# Worked Problems in Nanobody Design: An Acyl Carrier Protein from Paenibacillus

Target, an acyl carrier protein (possibly one domain of a longer chain): MEITVESRMREIFKSYSVVMSEEELDTPLDELWGVDSITHVQILTTIAQEYNFKITDEDFLFSDLTTFNNIVVFVKQKSA
Starting binder, a nanobody: EVQLVESGGGLVQAGGSLRLSCVASGIDSGIFAYAWYRQPPGNERDWVATIILEKPEYADSVKGRFTVSRDNAKNTLYLQMNSLEPEDTATYYCWDIVNQIWGQGTLVTVSS

Folding the sequences together gives this model.
């Protein structure tokens, strides 16, 4: 059985008490209820651990890791 | 293994200054993301400050008096504490947000 990146990432976000409607998948994370700068870093780190890569300072600054959908694209690129 | 060691705590008179250090060791670091917390005697840990990359954030109670900074060459995080008040008395901890690792803490006592 294949688990999609999208479905697994929704589970990771949910573990941080972040649940998003379809309209919120393109909403900047800092505009979502319950997502501060610490939680943002923790979510990214958990995703990176799940998919066996590291997020660098440059990734954080330049890869636009600010919405659920942009993070999904990034994960698929790192996992390809 | 990642470890954090705080130092620089001690007894200081009100109005005084202290500089706390947090030295990180280990091999598994990603985004530069650290926080300072403090635990007053008999109370819970309270957030003091966060630094992610180059952007610091501060609790209102310390804003303007405390400054967090980093020294990449020494793998060290600093907390400069000025204009100390007796209410700042606490054990101060650094926290690695990425690795979710706490230091052992360093005690700051501010006397009037």
């Amino acid at each position: 059985m294949e688990i999609t990146v999208e479905s697994r990432m929704r589970e990771i976000f949910k573990s941080y008490s972040v649940v998003m409607s379809e309209e919120e998948l393109d909403t900047p994370l800092d505009e979502l209820w319950g997502v501060d700068s610490i939680t943002h870093v923790q979510i990214l780190t958990t995703i990176a651990q799940e998919y066996n890569f590291k997020i660098t300072d440059e990734d954080f600054l330049f890869s636009d890791l600010t919405t659920f959908n942009n993070i999904v694209v990034f994960v698929k690129q790192k996992s390809a | 293994e990642v470890q954090l060691v705080e130092s620089g705590g001690g007894l200081v008179q009100a109005g005084g200054s202290l500089r706390l250090s947090c030295v990180a060791s280990g091999i598994d670091s990603g985004i530069f993301a650290y926080a300072w917390y403090r635990q007053p005697p008999g109370n819970e840990r309270d957030w003091v400050a966060t630094i992610i990359l180059e952007k610091p954030e501060y609790a209102d109670s310390v804003k303007g008096r405390f400054t967090v900074s980093r020294d990449n060459a020494k793998n060290t995080l600093y907390l400069q504490m000025n204009s100390l008040e007796p209410e700042d008395t606490a054990t101060y901890y650094c926290w690695d947000i990425v690795n979710q690792i706490w230091g052992q803490g360093t005690l700051v006592t501010v006397s009037s």

Every structure and every binding effect described here is a computational prediction, not a laboratory measurement.

## 1. Gly30Asp/Ile31Leu/Lys55Ile

Take the starting binder as the baseline, counting residues sequentially along each chain. Is predicted binding to the target preserved, improved, or reduced following Gly30Asp and Ile31Leu in CDR1 and Lys55Ile in CDR2?

Result: Improved. This variant becomes the baseline. Gly30 sits close to the target's Ile55 and Asp57 but does little there; Asp30 packs against the target's Thr56 and forms a backbone-to-backbone hydrogen bond with its Asp57. Leu31 keeps Ile31's backbone hydrogen bond to the target's Ile55 and its packing on Ile55 and Phe60, and adds Val41. Residue 55 has no steady target contact before or after. Elsewhere, the binder's Lys74 gains a salt bridge with the target's Asp57, and its Val98 now packs on Thr45. A likely reason is the extra greasy contact at position 31, but the three swaps came together and can't be ranked.

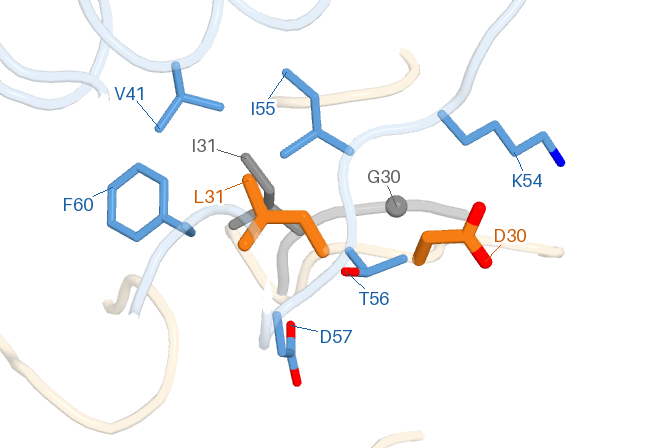
Close-up of Ile31Leu and Gly30Asp, with old side chains gray, new ones orange and the target's residues blue, among them Val41, Ile55, Asp57 and Phe60. These views use one predicted model apiece and draw its polar contacts as dashes; the text counts only contacts that most of the models share.

## 2. Phe32Met/Val98Trp

Is the predicted binding of the binder to the target lower or higher after Phe32Met in CDR1 and Val98Trp in CDR3?

Result: Much lower, so the baseline stands. Met32 keeps the backbone hydrogen bond that Phe32 makes to the target's Asp57, and its side chain also packs there. Trp98 reaches far more than Val98 did: Leu44, Thr45, Ala48 and Ile55, where Val98 touched only Thr45. The one listed loss is the salt bridge between the binder's Lys74 and the target's Asp57. More contact, then, comes with a much poorer prediction. Perhaps the bulky Trp98 is hard to fit beside the rest of CDR3, but the contacts don't settle it.

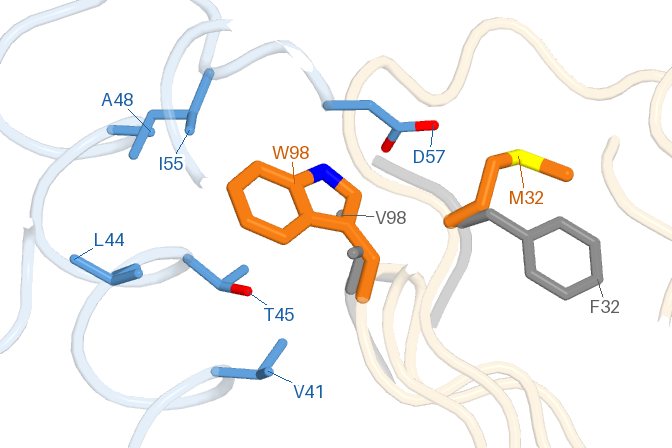
Close-up of Val98Trp and Phe32Met, with the target's Leu44, Thr45, Ala48, Ile55 and Asp57 among the residues drawn.

## 3. Leu53His/Ile97Met

Is predicted binding to the target worse or better with Leu53His in CDR2 and Ile97Met in CDR3?

Result: Worse; the baseline is kept. Leu53 packs on the target's Asp57, Phe60 and Leu61. His53 gains a hydrogen bond to Asp57 but no longer covers Phe60. Met97 holds the same two helix residues as Ile97, Ile38 and Val41. Around them, the binder's Arg70 takes up a salt bridge with Asp57 as Lys74 gives one up, and Leu31 loses its backbone hydrogen bond to the target's Ile55. That lost bond may be part of the cost, though neither swap can be blamed alone.

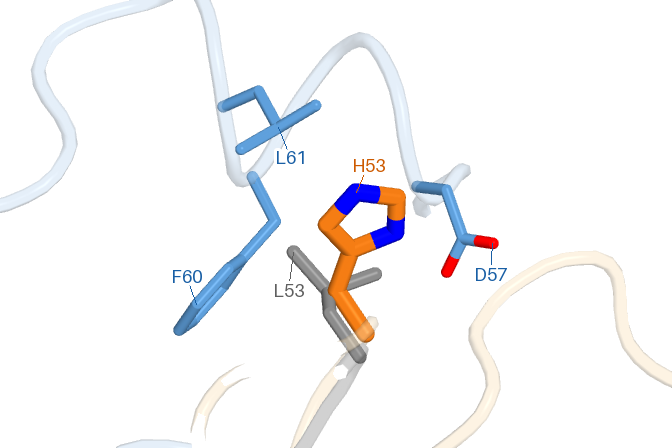
Close-up of Leu53His beside the target's Asp57, Phe60 and Leu61.

## 4. Leu31Gln/Trp95Ser

Imagine a version of this binder that differs from the baseline only by Leu31Gln in CDR1 and Trp95Ser in CDR3. How would its predicted affinity for the target compare?

Result: Lower affinity than the baseline, which stays in place. Leu31 packs on the target's Val41, Ile55 and Phe60 and hydrogen-bonds to Ile55 backbone to backbone; Gln31 has only a glancing contact with Ile55. Trp95 packs on Ile38, and Ser95 reaches nothing steadily. Phe32 shifts to pack on Ile55, Thr56 and Asp57, but its backbone hydrogen bond to Asp57 goes. The plain inference is that polar Gln31 suits this greasy patch poorly, with the loss of Trp95 as a possible second cause.

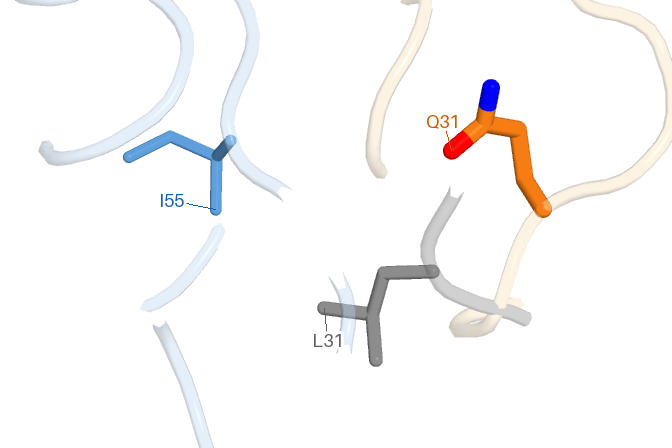
Close-up of Leu31Gln near the target's Ile55, with the old binder laid onto the new pose.

## 5. Ile52Tyr/Glu57Gln

Is predicted binding gained or reduced with Ile52Tyr and Glu57Gln, both in CDR2?

Result: Reduced, and by a wide margin; the baseline doesn't change. In the baseline, Ile52 packs on the target's Ser37, Val41 and Phe60, bridging its two helices, while Glu57 hydrogen-bonds to Ser37. The model of this variant is too uncertain for its new contacts to be read. Tyr is larger than Ile and carries a polar hydroxyl, so it may not fit the space Ile52 fills, but that remains a guess, and Glu57Gln could contribute.

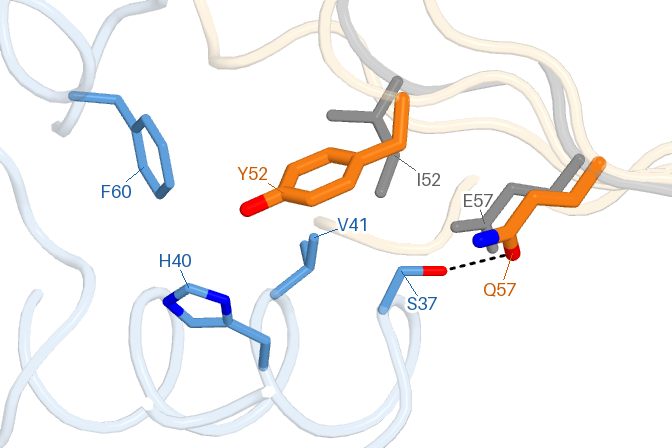
Close-up of Ile52Tyr and Glu57Gln, with the target's Ser37, His40, Val41 and Phe60.

## 6. Trp95Ala/Val98Ser

Assess whether Trp95Ala and Val98Ser, both in CDR3, damage predicted binding to the target.

Result: They do; binding suffers, and the baseline holds. Trp95 packs on the target's Ile38, and Ala95 is too short to keep any steady contact. Val98 packs on Thr45; Ser98 only grazes Val41 and Thr45. The binder's Trp47 moves in to pack on Ile38, which evidently doesn't make up the difference. Both swaps trim side chains that cover the target's helix, so lost surface contact is the likely reason, shared between them.

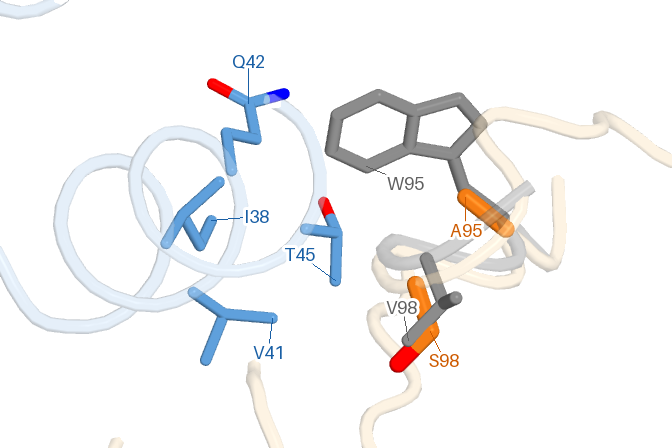
Close-up of Val98Ser and Trp95Ala, with the target's Ile38, Val41, Gln42 and Thr45.

## 7. Ser29Asn/Glu57Asp

Is predicted binding to the target preserved, improved, or reduced following Ser29Asn in CDR1 and Glu57Asp in CDR2?

Result: Preserved. With no gain to carry forward, the baseline remains. Ser29 has no steady target contact, and Asn29 makes only light ones with the target's Ile55 and Thr56. Glu57 gives up its hydrogen bond to Ser37 when it becomes the shorter Asp57, yet the prediction hardly moves. That bond therefore seems dispensable, at least while the negative charge stays and Asn29 is present.

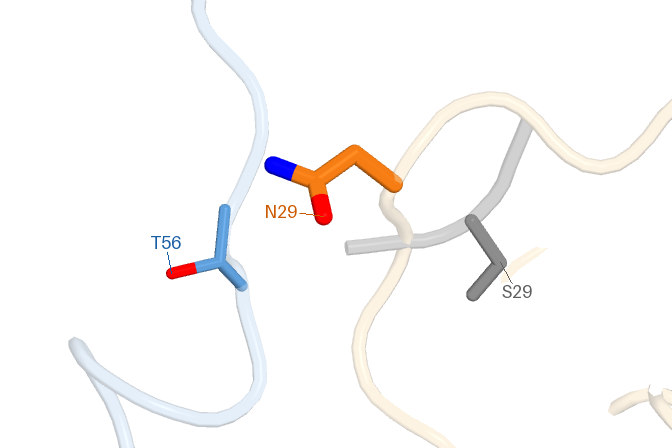
Close-up of Ser29Asn near the target's Thr56, with the old binder laid onto the new pose.

## 8. Leu31Val/Ile52Leu

Is the predicted binding of the binder to the target lower or higher after Leu31Val in CDR1 and Ile52Leu in CDR2?

Result: Far lower; the baseline survives. Val31 loses everything Leu31 had: the packing on the target's Val41, Ile55 and Phe60 and the backbone hydrogen bond to Ile55. Leu52 keeps Phe60 but drops Ser37 and Val41. Phe32 turns to pack on Val41 and loses its backbone hydrogen bond to Asp57. All four side chains are greasy, so the problem is probably one of size and shape, not polarity. The pair doesn't show which swap costs more.

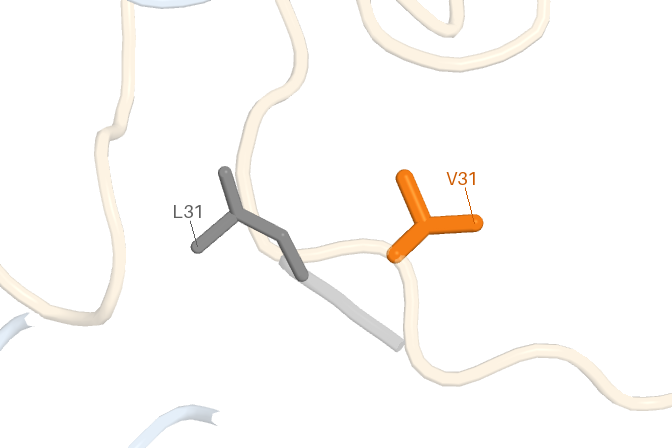
Close-up of Leu31Val, with the old binder laid onto the new pose and no target residue close enough to be drawn.

## 9. Asp30Tyr/Glu57Arg

Is predicted binding to the target worse or better with Asp30Tyr in CDR1 and Glu57Arg in CDR2?

Result: Much worse, and the baseline is retained. Tyr30 looks good on paper: it keeps the backbone hydrogen bond to the target's Asp57 and the packing on Thr56, and adds packing on Lys54. Arg57, however, has only a faint contact with Ser37, where Glu57 has a hydrogen bond. Each swap removes a negative charge, and the second puts a positive one in its place. That change in charge may be what hurts, although the contacts alone don't explain so large a drop.

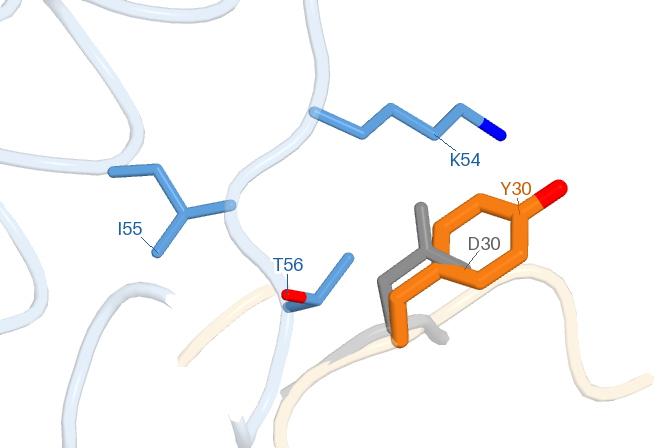
Close-up of Asp30Tyr, with the target's Lys54, Ile55 and Thr56.

## 10. Ile97Phe/Val98Ile

Imagine a version of this binder that differs from the baseline only by Ile97Phe and Val98Ile, neighbors in CDR3. How would its predicted affinity for the target compare?

Result: Far lower affinity than the baseline, which is left as it was. Ile97 packs on the target's Ile38 and Val41, and Val98 on Thr45. The new model can't be trusted to show where Phe97 and Ile98 go, so there are no contacts to compare. Both swaps add bulk where the loop meets the target's helix, and crowding is a reasonable suspicion.

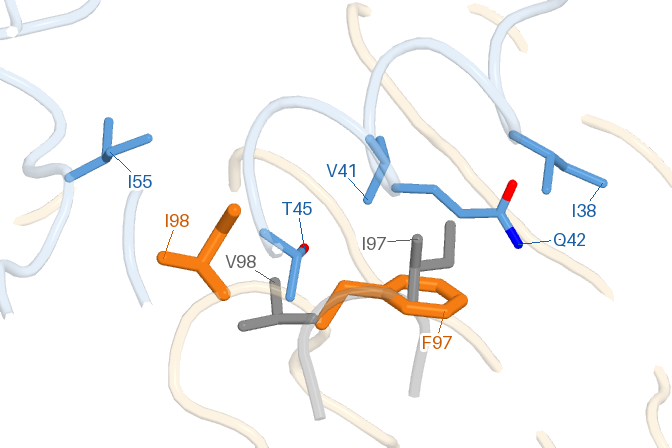
Close-up of Ile97Phe and Val98Ile, with the target's Ile38, Val41, Gln42, Thr45 and Ile55.

## 11. Ile52Leu/Glu57Gln

Is predicted binding gained or reduced with Ile52Leu and Glu57Gln in CDR2?

Result: Reduced, again heavily, so the baseline carries on. Leu52 still packs on the target's Val41 and Phe60 but leaves Ser37. Gln57 keeps the hydrogen bond to Ser37 that Glu57 makes. The salt bridge between the binder's Lys74 and the target's Asp57 disappears. These are small changes for a large drop. Leu has the same number of carbons as Ile but branches differently, which may matter in a tight spot; the loss of Glu57's charge is the other candidate.

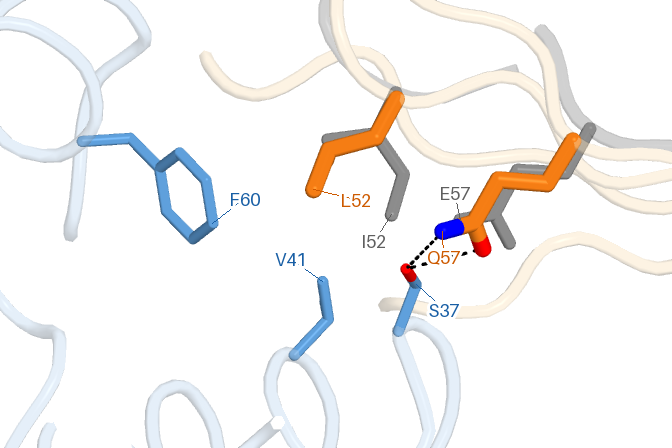
Close-up of Ile52Leu and Glu57Gln, with the target's Ser37, Val41 and Phe60.

## 12. Thr50Leu/Trp95Tyr

Assess whether Thr50Leu in CDR2 and Trp95Tyr in CDR3 damage predicted binding to the target.

Result: They don't; binding improves, and this variant is the new baseline. Thr50 barely meets the target's Ser37 and Ile38, whereas Leu50 packs on Ile38. Tyr95 trades Trp95's packing on Ile38 for a hydrogen bond to Gln42. Ile97 now packs on Gln42 and hydrogen-bonds to it through its backbone, and the binder's Gln100 packs there too. The Lys74 salt bridge is lost, so it can't be essential. It seems that greasy Leu50 takes over Ile38 while Tyr95 serves the polar Gln42, a division of labor that credits the pair, not either swap.

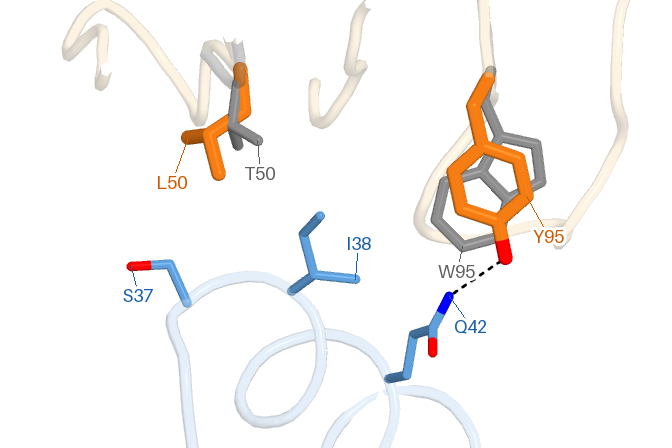
Close-up of Thr50Leu and Trp95Tyr, with the target's Ser37, Ile38 and Gln42.

## 13. Phe32Leu/Glu57Lys

Is predicted binding to the target preserved, improved, or reduced following Phe32Leu in CDR1 and Glu57Lys in CDR2?

Result: Reduced, by a large amount; the baseline is unchanged. Phe32 makes a backbone hydrogen bond to the target's Asp57, and Leu32 makes no steady contact at all. Lys57 keeps a hydrogen bond to Ser37, as Glu57 had, and Leu53 loses its packing on Leu61. Since the Ser37 bond survives, the reversed charge at 57 or the lost aromatic ring at 32 is a likelier culprit, but the two can't be separated.

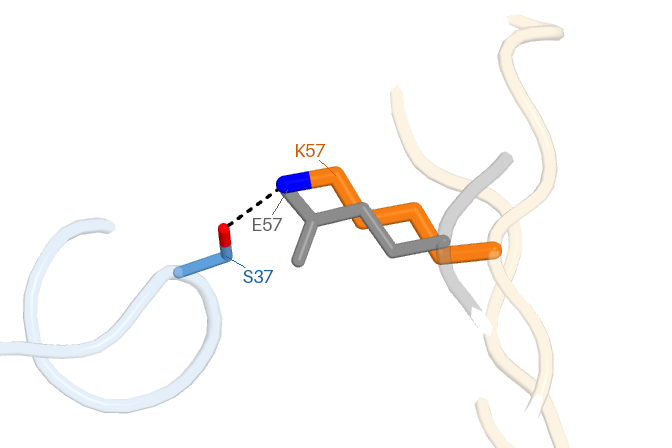
Close-up of Glu57Lys beside the target's Ser37.

## 14. Glu57Ser/Ile97Glu/Val98Ile

Is the predicted binding of the binder to the target lower or higher after Glu57Ser in CDR2 with Ile97Glu and Val98Ile in CDR3?

Result: Lower, and the baseline stays. Glu97 still packs on the target's Ile38 and Val41, but its backbone hydrogen bond moves from Gln42 to Thr45. Tyr95 and Gln100 both let go of Gln42, with the binder's Tyr37 picking up a hydrogen bond there instead. Ile98 and Ser57 make only weak contacts. A charged Glu97 is an awkward partner for greasy Ile38 and Val41, which may explain part of the loss; the other two swaps may add to it.

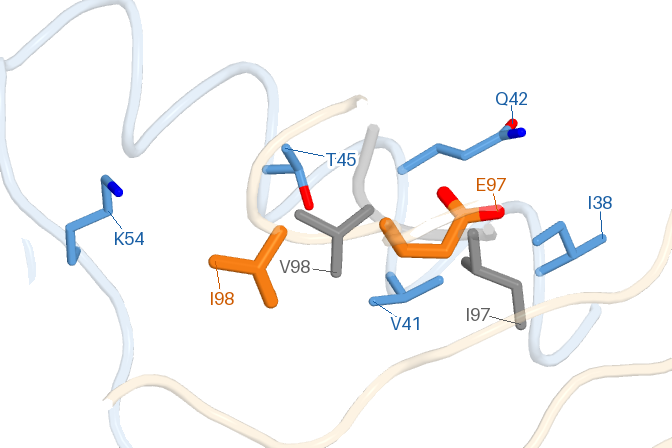
Close-up of Ile97Glu and Val98Ile, with the target's Ile38, Val41, Gln42, Thr45 and Lys54.

## 15. Ser29Asn/Leu53Gly

Is predicted binding to the target worse or better with Ser29Asn in CDR1 and Leu53Gly in CDR2?

Result: Better, and the variant replaces the baseline. This happens even though Leu53's packing on the target's Asp57, Phe60 and Leu61 shrinks to a touch on Asp57 from Gly53. Asn29, like Ser29, has no steady contact. The binder's Arg70 gains a salt bridge with the target's Asp57. Removing the Leu53 side chain may make room for that pairing of opposite charges, but Arg70 also made it in the weaker Leu53His/Ile97Met variant, so it can't be the whole answer.

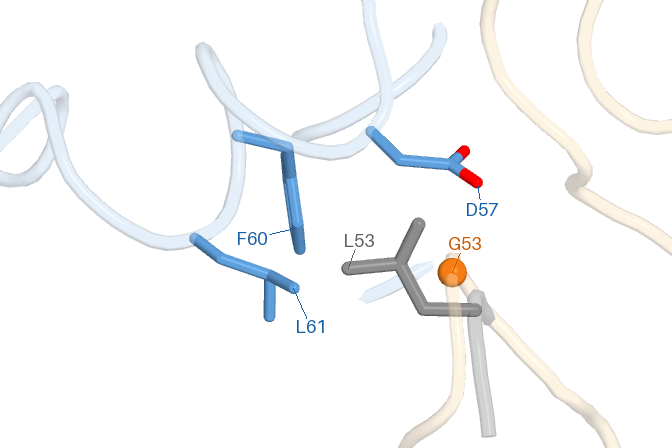
Close-up of Leu53Gly, with the target's Asp57, Phe60 and Leu61.

## 16. Asp28Thr/Ala33Gly/Ile97Tyr

Imagine a version of this binder that differs from the baseline only by Asp28Thr and Ala33Gly in CDR1 and Ile97Tyr in CDR3. How would its predicted affinity for the target compare?

Result: Much lower affinity than the baseline, which remains. Asp28 makes a salt bridge and a backbone hydrogen bond to the target's Lys54, Ala33 lightly touches Val41, and Ile97 covers Ile38, Val41 and Gln42. The new pose is too doubtful to say what replaces them. Thr28 has no charge to offer Lys54, so losing the salt bridge is one probable cost among three swaps.

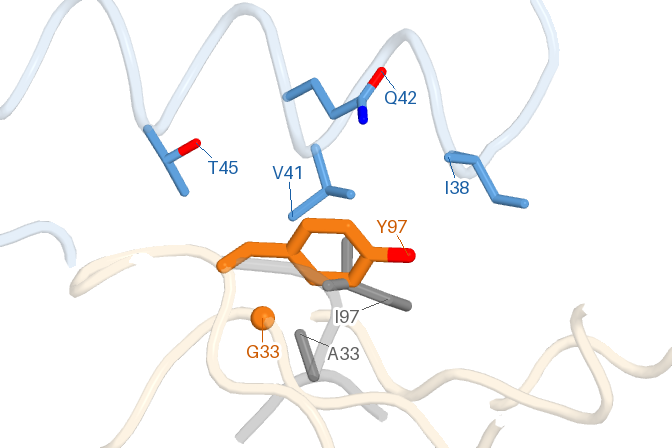
Close-up of Ile97Tyr and Ala33Gly, with the target's Ile38, Val41, Gln42 and Thr45.

## 17. Leu31Phe/Gly53Gln

Is predicted binding gained or reduced with Leu31Phe in CDR1 and Gly53Gln in CDR2?

Result: Reduced, and severely; the baseline persists. Leu31 packs on the target's Val41, Ile55, Thr56, Asp57 and Phe60 and hydrogen-bonds to Ile55 through the backbone. Phe31 keeps only Val41 and Phe60. Gln53 does gain packing on Asp57 and Phe60, but Phe32's backbone hydrogen bond and Arg70's salt bridge, both to Asp57, are gone. The added bulk of one or both side chains probably pushes the loops out of place.

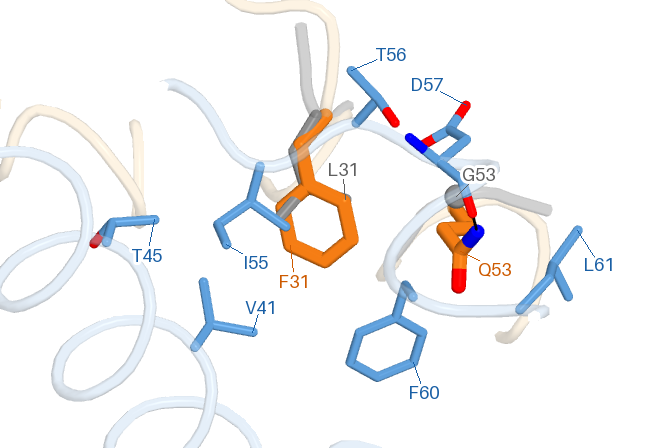
Close-up of Leu31Phe and Gly53Gln, with the target's Val41, Ile55, Thr56, Asp57 and Phe60 among the residues drawn.

## 18. Ala33Leu/Gly53Leu

Assess whether Ala33Leu in CDR1 and Gly53Leu in CDR2 damage predicted binding to the target.

Result: They do; binding suffers badly, and the baseline is not replaced. Ala33 and Gly53 make only slight contacts, with the target's Val41 and Asp57 respectively, and the new model is too unsure to show what Leu does at either site. Leu53 was present in earlier baselines, so suspicion leans toward the bulkier Leu33, though no variant tests it alone.

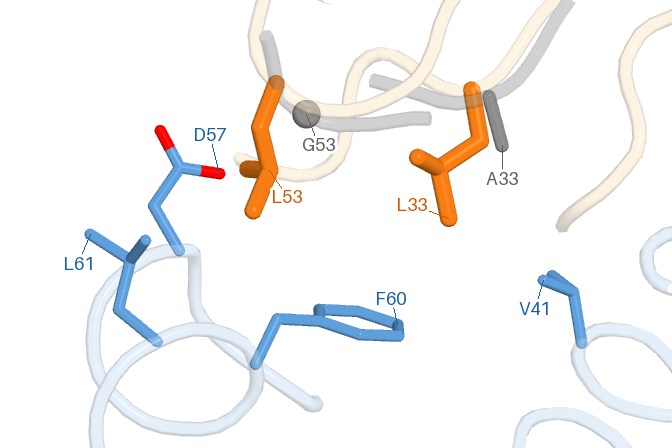
Close-up of Gly53Leu and Ala33Leu, with the target's Val41, Asp57, Phe60 and Leu61.

## The best design and what this target wants

The best design is the Ser29Asn/Leu53Gly variant, which also carries the swaps from Gly30Asp/Ile31Leu/Lys55Ile and Thr50Leu/Trp95Tyr. It is predicted to bind far better than the starting binder, with moderate confidence in its modelled interface.

Final binder: EVQLVESGGGLVQAGGSLRLSCVASGIDNDLFAYAWYRQPPGNERDWVALIIGEIPEYADSVKGRFTVSRDNAKNTLYLQMNSLEPEDTATYYCYDIVNQIWGQGTLVTVSS

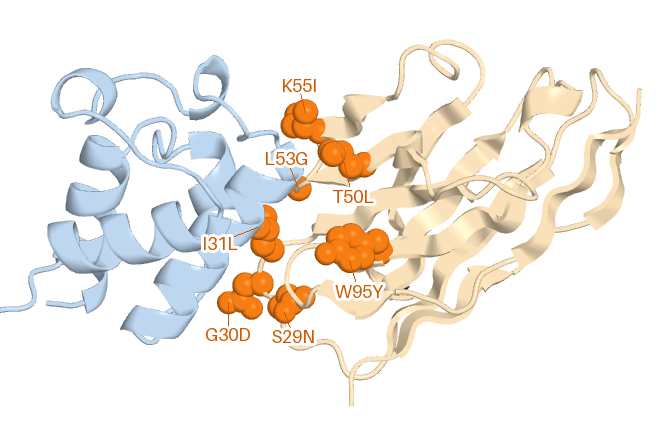
The whole final complex, target pale blue and binder pale orange, with the side chains that differ from the start as orange spheres.

The predictions favor a greasy center with polar and charged partners around it. In the center, Leu31 and Ile52 cover the target's Val41 and Phe60, with Leu31 also on Ile55. Both look demanding: Gln, Val and Phe at 31, and Tyr and Leu at 52, all came with losses. Ile97 covers Ile38 and Val41, and Met, Phe, Glu and Tyr there all fared worse, always alongside other swaps. Val98 is similar: Trp, Ser and Ile brought no gain. Leu50 with Tyr95 is favored as a pair, one for Ile38 and the other for Gln42.

Around the edge, an acid at 28 suits the target's Lys54, and Asp30 is worth keeping. An acid at 57 also seems wise, since Asp was tolerated while Gln, Arg, Lys and Ser all appeared in weaker variants. Its hydrogen bond to Ser37 matters less. Phe32 is best left alone, as Met and Leu both came with large drops.

Small residues belong at 33 and 53. Gly and Leu at 33 both accompanied heavy losses, which leaves Ala the safe choice, and Gly53 is the best seen at its site. What to avoid, then, is bulk added for the sake of contact, polar or charged groups facing the greasy center, and the loss of acids near Lys54. Because every variant combined swaps, each of these lessons is a lean, not a proof.